The site on this fimbrial protein from Chitinimonas arctica poses a mixed chemical problem. Loops rich in small residues expose their backbone beside strands bearing aliphatic, aromatic and charged side chains, and an antibody Fv has to cover the nonpolar surface while satisfying the polar groups it shields from water. All structures and binding effects here are computed, not measured, and may be mistaken.

Target sequence: MPTFGKTCIAQADTWVPLYTAGAGKAPTFNLNMVNCSAGVVTVGFAIGTAGVTNGDRLEFNTPLDPAGQISNVLERTGIQMSAGESIYVRASAANVVDARAYGYED

Starting Fv: VH: EVQLVQSGAEVKKPGSSVKVSCKASGGIFSELIISWVRQAPGQGLEWMGVILHGVGWINYAQKFQGRVTITADESTSTAYMELSSLRSEDTAVYYCARRDLRNPPSHYWGQGTLVTVSS VL: NFMLTQPHSVSESPGKTVTISCTRSSGNIGDYEVQWYQQRPGSAPTTVIYENDERPSGVPDRFSGSIDSSSNSASLTISGLKTEDEADYYCQSVDDKTSAKVFGGGTKLTVL

Backbone model:
């Protein structure tokens, strides 16, 4: 599956856009987020059109355990989005969470 | 049960330093985001910095970079803010505020610590 | 850096509705979470809205928050105004470059 976007989330408490679906596209994708740090962080995941508002959040304040522990990864699969929507990711601390979206778009 | 209790008021001379404590109870200390905010008399709120002790993340407002040090002691569940090279314009009430990483996210403020810098 | 601009003061009568604006000078307001704080004279601030439009436990539902991407602003709306709502109100957001928290200048609400 082609990568739609990847990042190490550089800002804390900020919804970072990862990918925006082009006109006429209807992507289906997977999302992976990993905590690379030695402490607990929280992560978020949303799909929105002009930032993140109520109803856009699919994950919010979800704790990820430290690197090397079982629950240090968030994985969500089979997610659909419409043209003009964007994938947003978020972390509670800077530079410790890697995020990647990958899948198909028509 | 959830509390933030700050150290008492201080009077300091210009050029000295102050270290304000903020003891947290309730929750898991390594999972608290603790911010420091000050308010000069008659003025608005001014963010100074933040610590998430569990991941080793500390961030300072650029205005205070080089004068402020934020630390934490997990064994006592206490965060500290130290401001050096004090001037009269540093006279303010200093607040700590916490956000717990685990659900539900809530924001609690300490009672404030008045620091008076007088010649 | 960016600024959050609030009106210096607003006033309204008991029982009415007031809206306090918070305009972000750069970056998209919807990419960041906006908090609102209430501060009565002589007291520590308290949170009345977090995450754009969520109320902490104990905050009445007459307090509401919203964002408007077209004006790049957040709003705090207080309906059914009561005299105890007279306070200073601050919005707060995040700098996308530094992750620093930034407060608005504050708005004094007078209930006449």

Numbering is sequential along each chain. The starting heavy chain lies against the target around V40 and A93 and pairs with its D13, while the light chain follows the target loops around W15 and V52. Each trial modifies the best design so far and is compared with it.

Trial 1 makes light-chain G30→H/S99→W. G30 shares a backbone hydrogen bond with target V52, and S99 bonds to the backbone of target A12. Computed binding goes down, and the starting design stays. The variant cannot be placed reliably, so contacts offer no explanation, and neither substitution can be blamed alone.

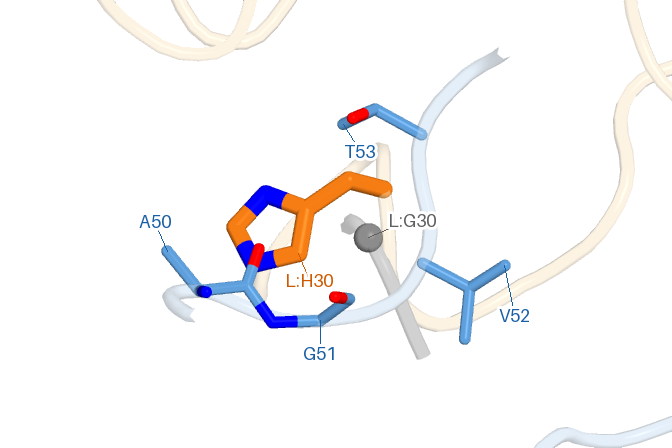
Light-chain G30→H, with the old residue in gray, the new one in orange, and target A50, G51, V52 and T53 in blue. These views use one predicted model apiece and draw its polar contacts as dashes; a bond that most other predictions lack is treated as absent in the text.

Trial 2 is light-chain D31→L, at an aspartate that meets target W15 through a backbone hydrogen bond. The variant comes out far ahead in the prediction and is carried forward. Leucine keeps that bond and nestles against target W15, G51 and Y88. Light-chain N28 gains a hydrogen bond to the target A50 backbone, while light-chain E51 loses one to target N61. This aromatic patch probably suits a hydrocarbon better than a carboxylate, which is costly to strip of water.

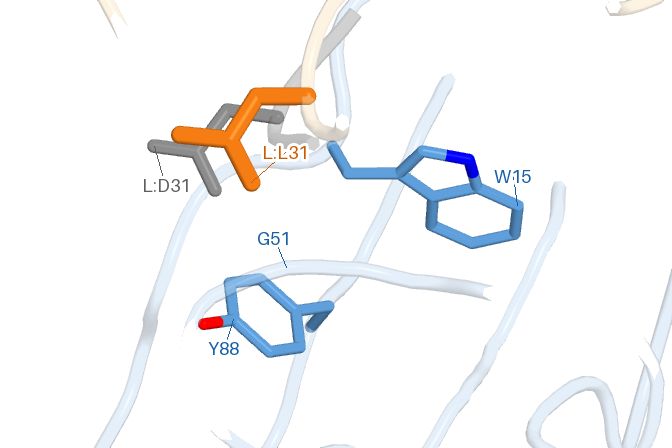
Light-chain D31→L beside target W15, G51 and Y88.

Trial 3 combines heavy-chain V55→Y/light-chain D96→H. The valine rests on target S37, G39 and V41, and the aspartate's backbone bonds to target Q11. Computed binding falls sharply, and both substitutions are dropped. No dependable bound structure emerges. Tyrosine may crowd the target loop, but its effect is not isolated.

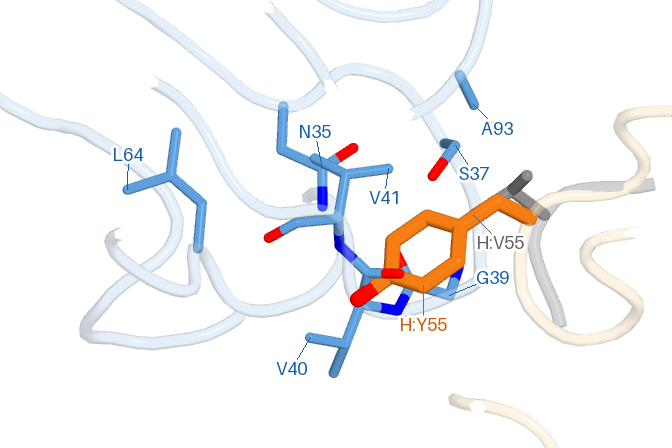
Heavy-chain V55→Y, laid onto the earlier design's pose, near target S37, G39 and V41.

In trial 4, light-chain L31→I replaces the leucine lying against target W15, G51 and Y88. It comes out behind in the prediction, so leucine stays. Isoleucine keeps the backbone bond and touches target T14 and W15, but misses G51 and Y88. Shape seems to matter here as well as hydrophobicity.

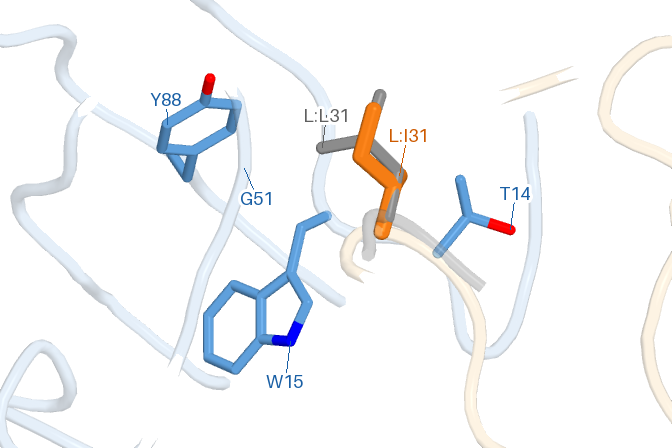
Light-chain L31→I with target T14, W15, G51 and Y88.

Trial 5, light-chain D96→S, changes a residue whose backbone bonds to target Q11. Computed binding is about level, and aspartate is retained. Serine makes the same bond, which needs no particular side chain.

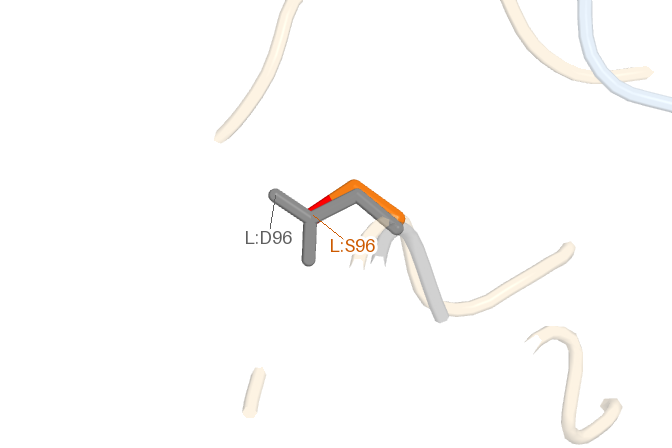
Light-chain D96→S, with no target residue close enough to draw.

Trial 6 tries light-chain D96→N at that same contact with target Q11. The prediction is essentially unchanged, and D96 remains. The bond survives again, suggesting that the charge contributes little.

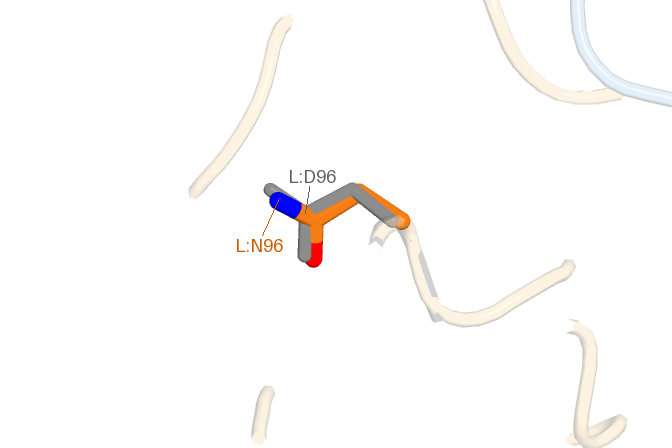
Light-chain D96→N, with no target residue within drawing range.

Trial 7 makes heavy-chain L101→F, where leucine sits on target V40 and T42. Computed binding drops steeply, and leucine is kept. Phenylalanine touches the same two residues, but the salt bridge from heavy-chain R102 to target D65 disappears. The larger ring may displace the binder's loop.

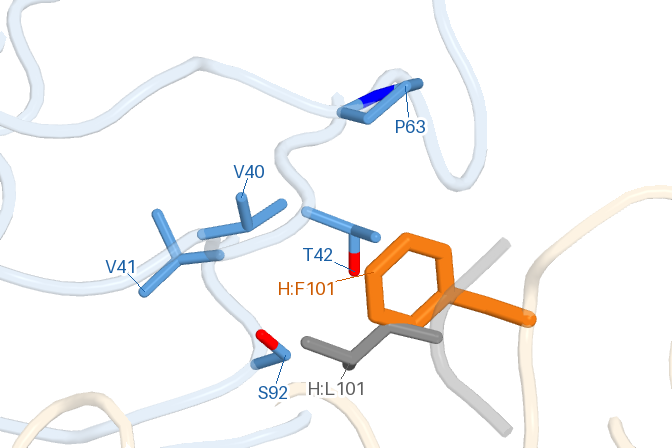
Heavy-chain L101→F near target V40, T42 and P63.

Heavy-chain W57→L, in trial 8, replaces a tryptophan spanning target A12, A93 and A94. This comes out far behind in the prediction and is set aside. Leucine reaches only A93, while heavy-chain V55 and L101 lose contact with target V41 and V40, respectively. The broad indole probably bridges two target loops and helps seat its neighbors.

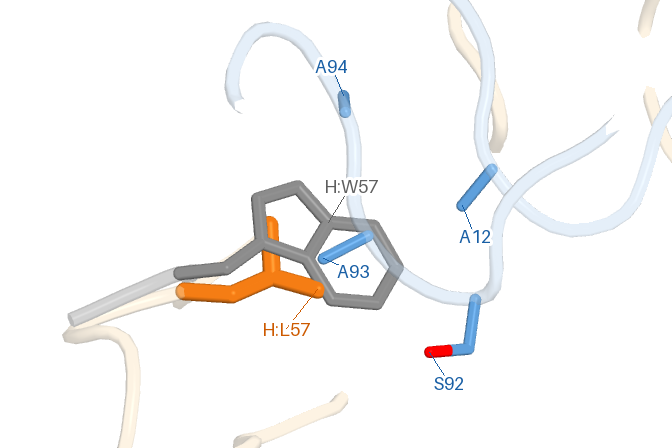
Heavy-chain W57→L with target A12, S92, A93 and A94.

Trial 9 is heavy-chain R99→N, at the arginine that forms a salt bridge with target D13. Computed binding declines, so arginine stays. Asparagine finds no lasting partner. Light-chain E33 and E51 pick up contacts, but apparently too little to offset the lost ion pair.

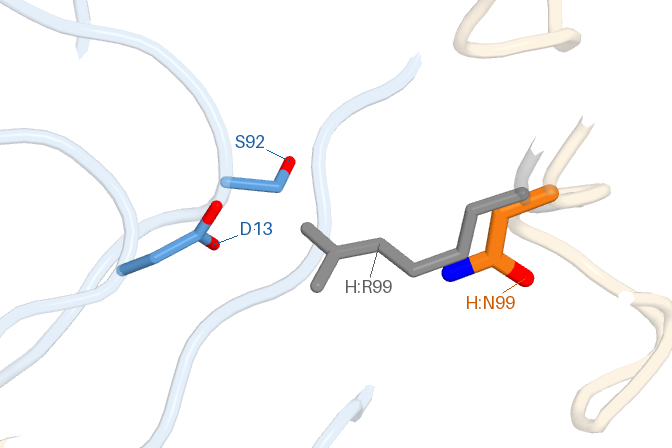
Heavy-chain R99→N near target D13 and S92.

Trial 10 joins heavy-chain L52→F/light-chain S99→Y. The leucine only grazes target V40, S92 and A93, and the serine bonds to the target A12 backbone. The pair comes out behind in the prediction and is not kept. Phenylalanine now lies on target S92 and A93 and tyrosine on target Q11, but the A12 bond is gone. So are the light-chain D96 bond to target Q11 and the heavy-chain R102 bridge to target D65. The added packing may not repay these polar losses, though either substitution could be responsible.

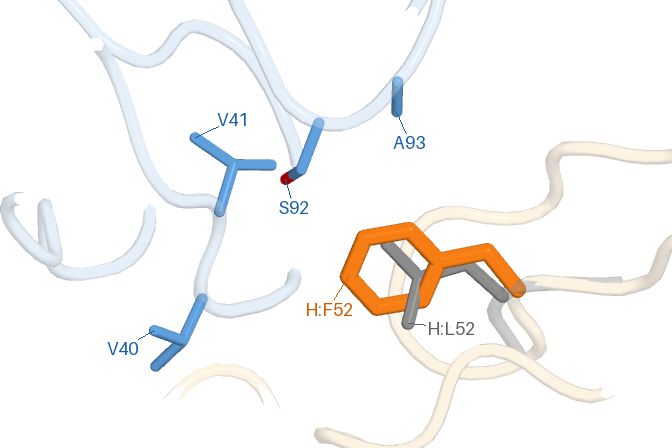
Heavy-chain L52→F beside target V40, V41, S92 and A93.

Trial 11 makes heavy-chain I33→N/light-chain S99→F. The isoleucine brushes target S92, and the serine holds the target A12 backbone. Computed binding goes far down, and neither is adopted. The bound arrangement is too uncertain to read. Every aromatic tried at light-chain 99 has accompanied a loss, though always alongside another substitution.

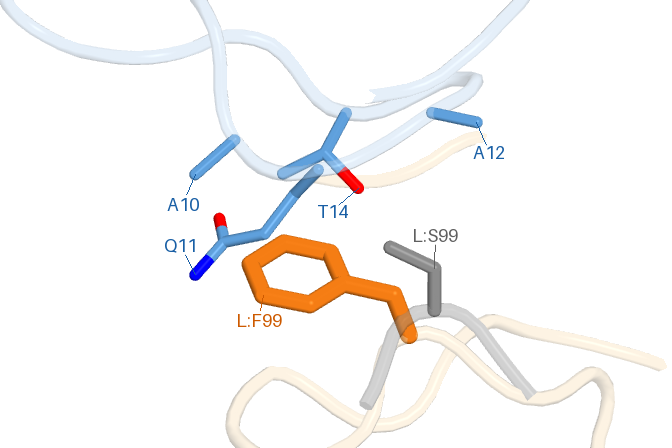
Light-chain S99→F, laid onto the earlier design's pose, near target A10, Q11, A12 and T14.

In trial 12, light-chain E33→R reverses a negative charge that sits close to another, target D13. The variant falls far behind in the prediction, and glutamate stays. There is no trustworthy structure to explain this. Target R90 is also nearby and pairs with E33 in the starting design, so arginine may meet repulsion or simply lack room.

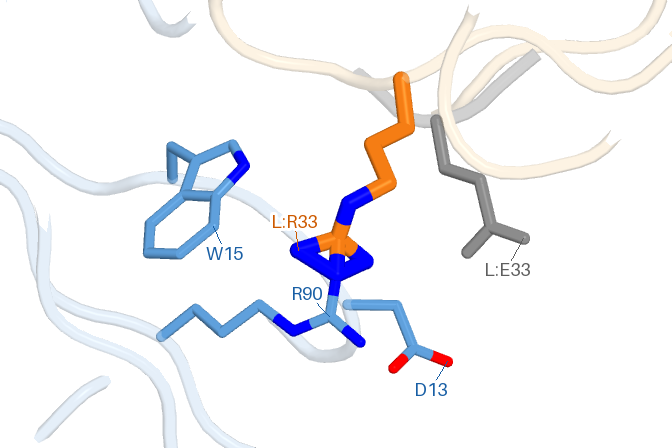
Light-chain E33→R with target D13, W15 and R90.

Trial 13, heavy-chain L101→R, returns to the leucine on target V40 and T42. Computed binding is much lower, and leucine remains. The model settles on no clear complex. Taken with the phenylalanine result, this suggests a site suited to a moderately sized aliphatic side chain.

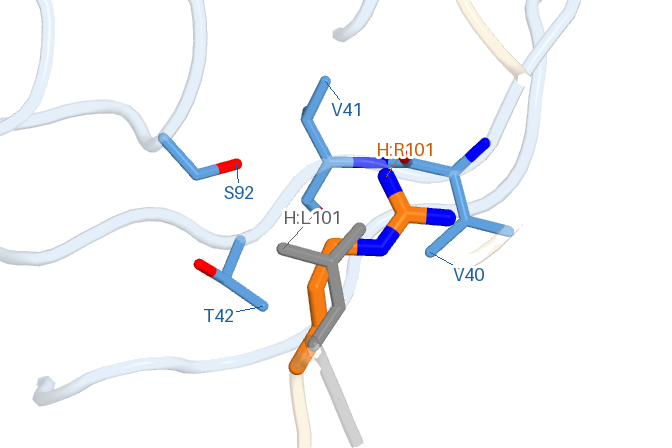
Heavy-chain L101→R, laid onto the earlier design's pose, near target V40, V41 and T42.

Trial 14 makes light-chain Y32→F/E51→F. The tyrosine touches target T14, while the glutamate lies against target F60 and forms a salt bridge with target R90. Computed binding goes up, making this the best design so far. F32 keeps the T14 contact, and F51 covers target F60 and N61. Light-chain E33 gains a hydrogen bond to target W15 and contact with F60, and no longer sits close to target D13. Light-chain L31 loses its packing with W15, and light-chain D96 its bond to target Q11. Better nonpolar coverage of F60 is a plausible reason for the gain, but the credit belongs to the pair.

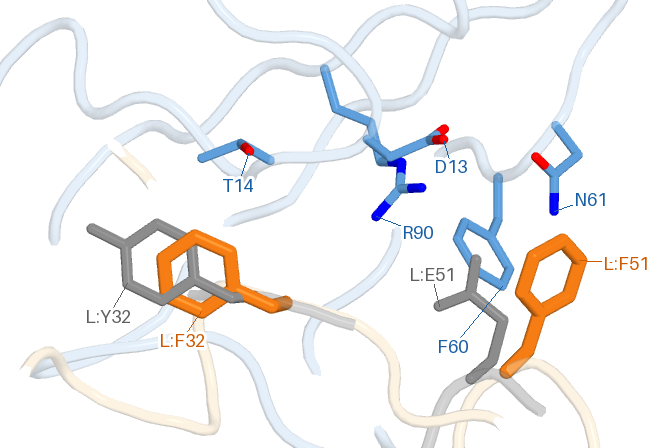
Light-chain Y32→F/E51→F with target T14, F60, N61 and R90.

Trial 15 combines heavy-chain G54→H/light-chain N28→I, at residues that hydrogen-bond to the backbones of target G39 and A50, respectively. The prediction is roughly a tie, and the pair is not taken up. Both new residues only skim the target, and light-chain G30 loses its bond to target V52. Extra packing by heavy-chain V55 and light-chain L31 may compensate.

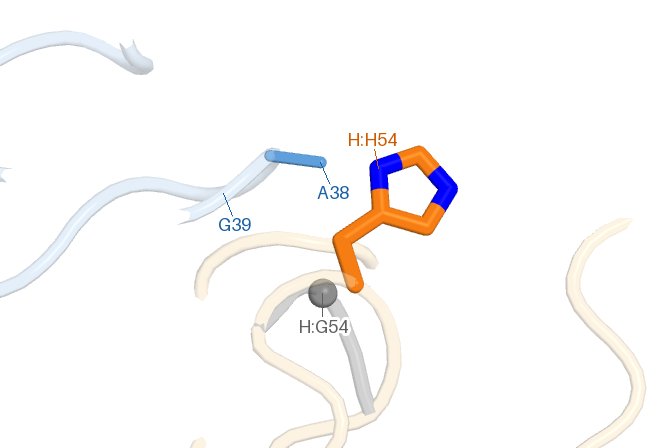
Heavy-chain G54→H beside target A38 and G39.

Trial 16, heavy-chain E31→D, shortens an acid resting on target V40. Computed binding holds about steady, and glutamate stays. Aspartate still reaches V40, as heavy-chain R102 now does, so the extra length seems unimportant.

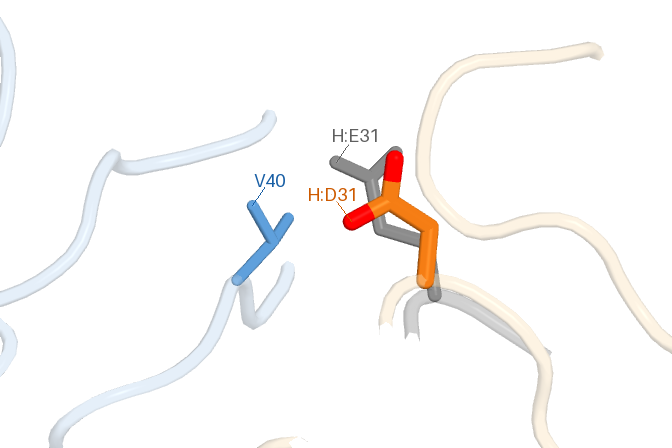
Heavy-chain E31→D next to target V40.

Trial 17 is light-chain G30→L, at the glycine sharing a backbone hydrogen bond with target V52. It comes out ahead in the prediction and is kept. Leucine preserves the bond and settles against target G51 and T53, which probably explains the gain. The position evidently has room for a side chain, so the loss in trial 1 may reflect histidine in particular or the accompanying tryptophan.

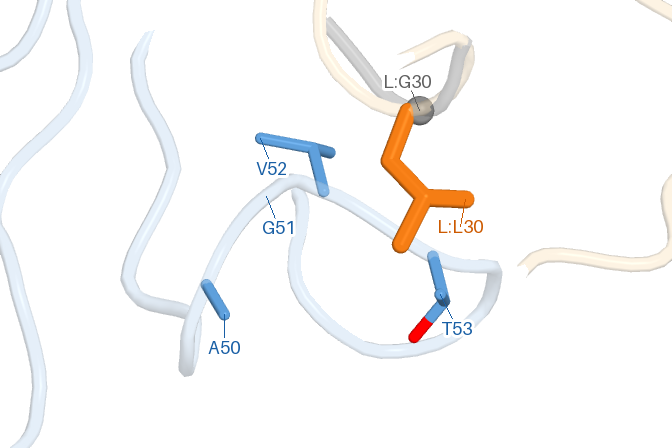
Light-chain G30→L with target A50, G51, V52 and T53.

The best design overall carries light-chain G30→L/D31→L/Y32→F/E51→F and an unchanged heavy chain. Its interface is modelled with confidence, and its computed binding is far above that of the start.

Final Fv: VH: EVQLVQSGAEVKKPGSSVKVSCKASGGIFSELIISWVRQAPGQGLEWMGVILHGVGWINYAQKFQGRVTITADESTSTAYMELSSLRSEDTAVYYCARRDLRNPPSHYWGQGTLVTVSS VL: NFMLTQPHSVSESPGKTVTISCTRSSGNILLFEVQWYQQRPGSAPTTVIYFNDERPSGVPDRFSGSIDSSSNSASLTISGLKTEDEADYYCQSVDDKTSAKVFGGGTKLTVL

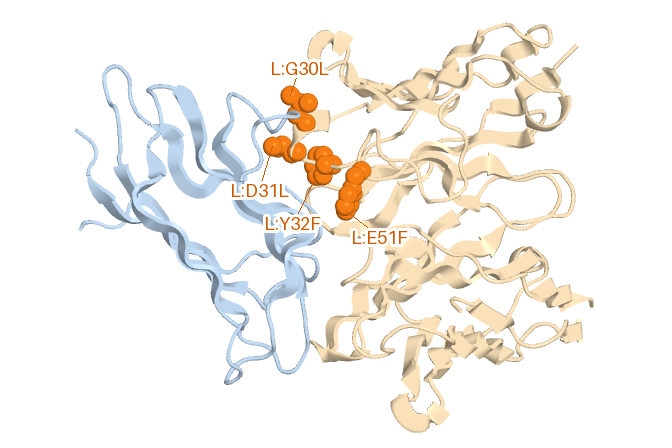
The whole final complex, with the target in pale blue, the binder in pale orange and the side chains that differ from the start as orange spheres.

Against this target, the predictions favor nonpolar light-chain side chains that add packing while preserving the backbone bonds to target V52 and W15. That means leucine at light-chain 30, leucine over isoleucine or aspartate at 31, and phenylalanines at 32 and 51, tested only together. On the heavy chain they favor a broad aromatic at 57 across the target's alanines, arginine at 99 opposite target D13, and leucine at 101 on target V40 and T42. Light-chain 96 accepts small polar residues, and heavy-chain 31 accepts either acid. The predictions argue against shrinking heavy-chain W57, putting a ring or a positive charge at heavy-chain 101, or reversing the charge of light-chain E33 near target R90. More tentatively, since the evidence comes from paired substitutions, they disfavor bulky aromatics at light-chain 99 and heavy-chain 55.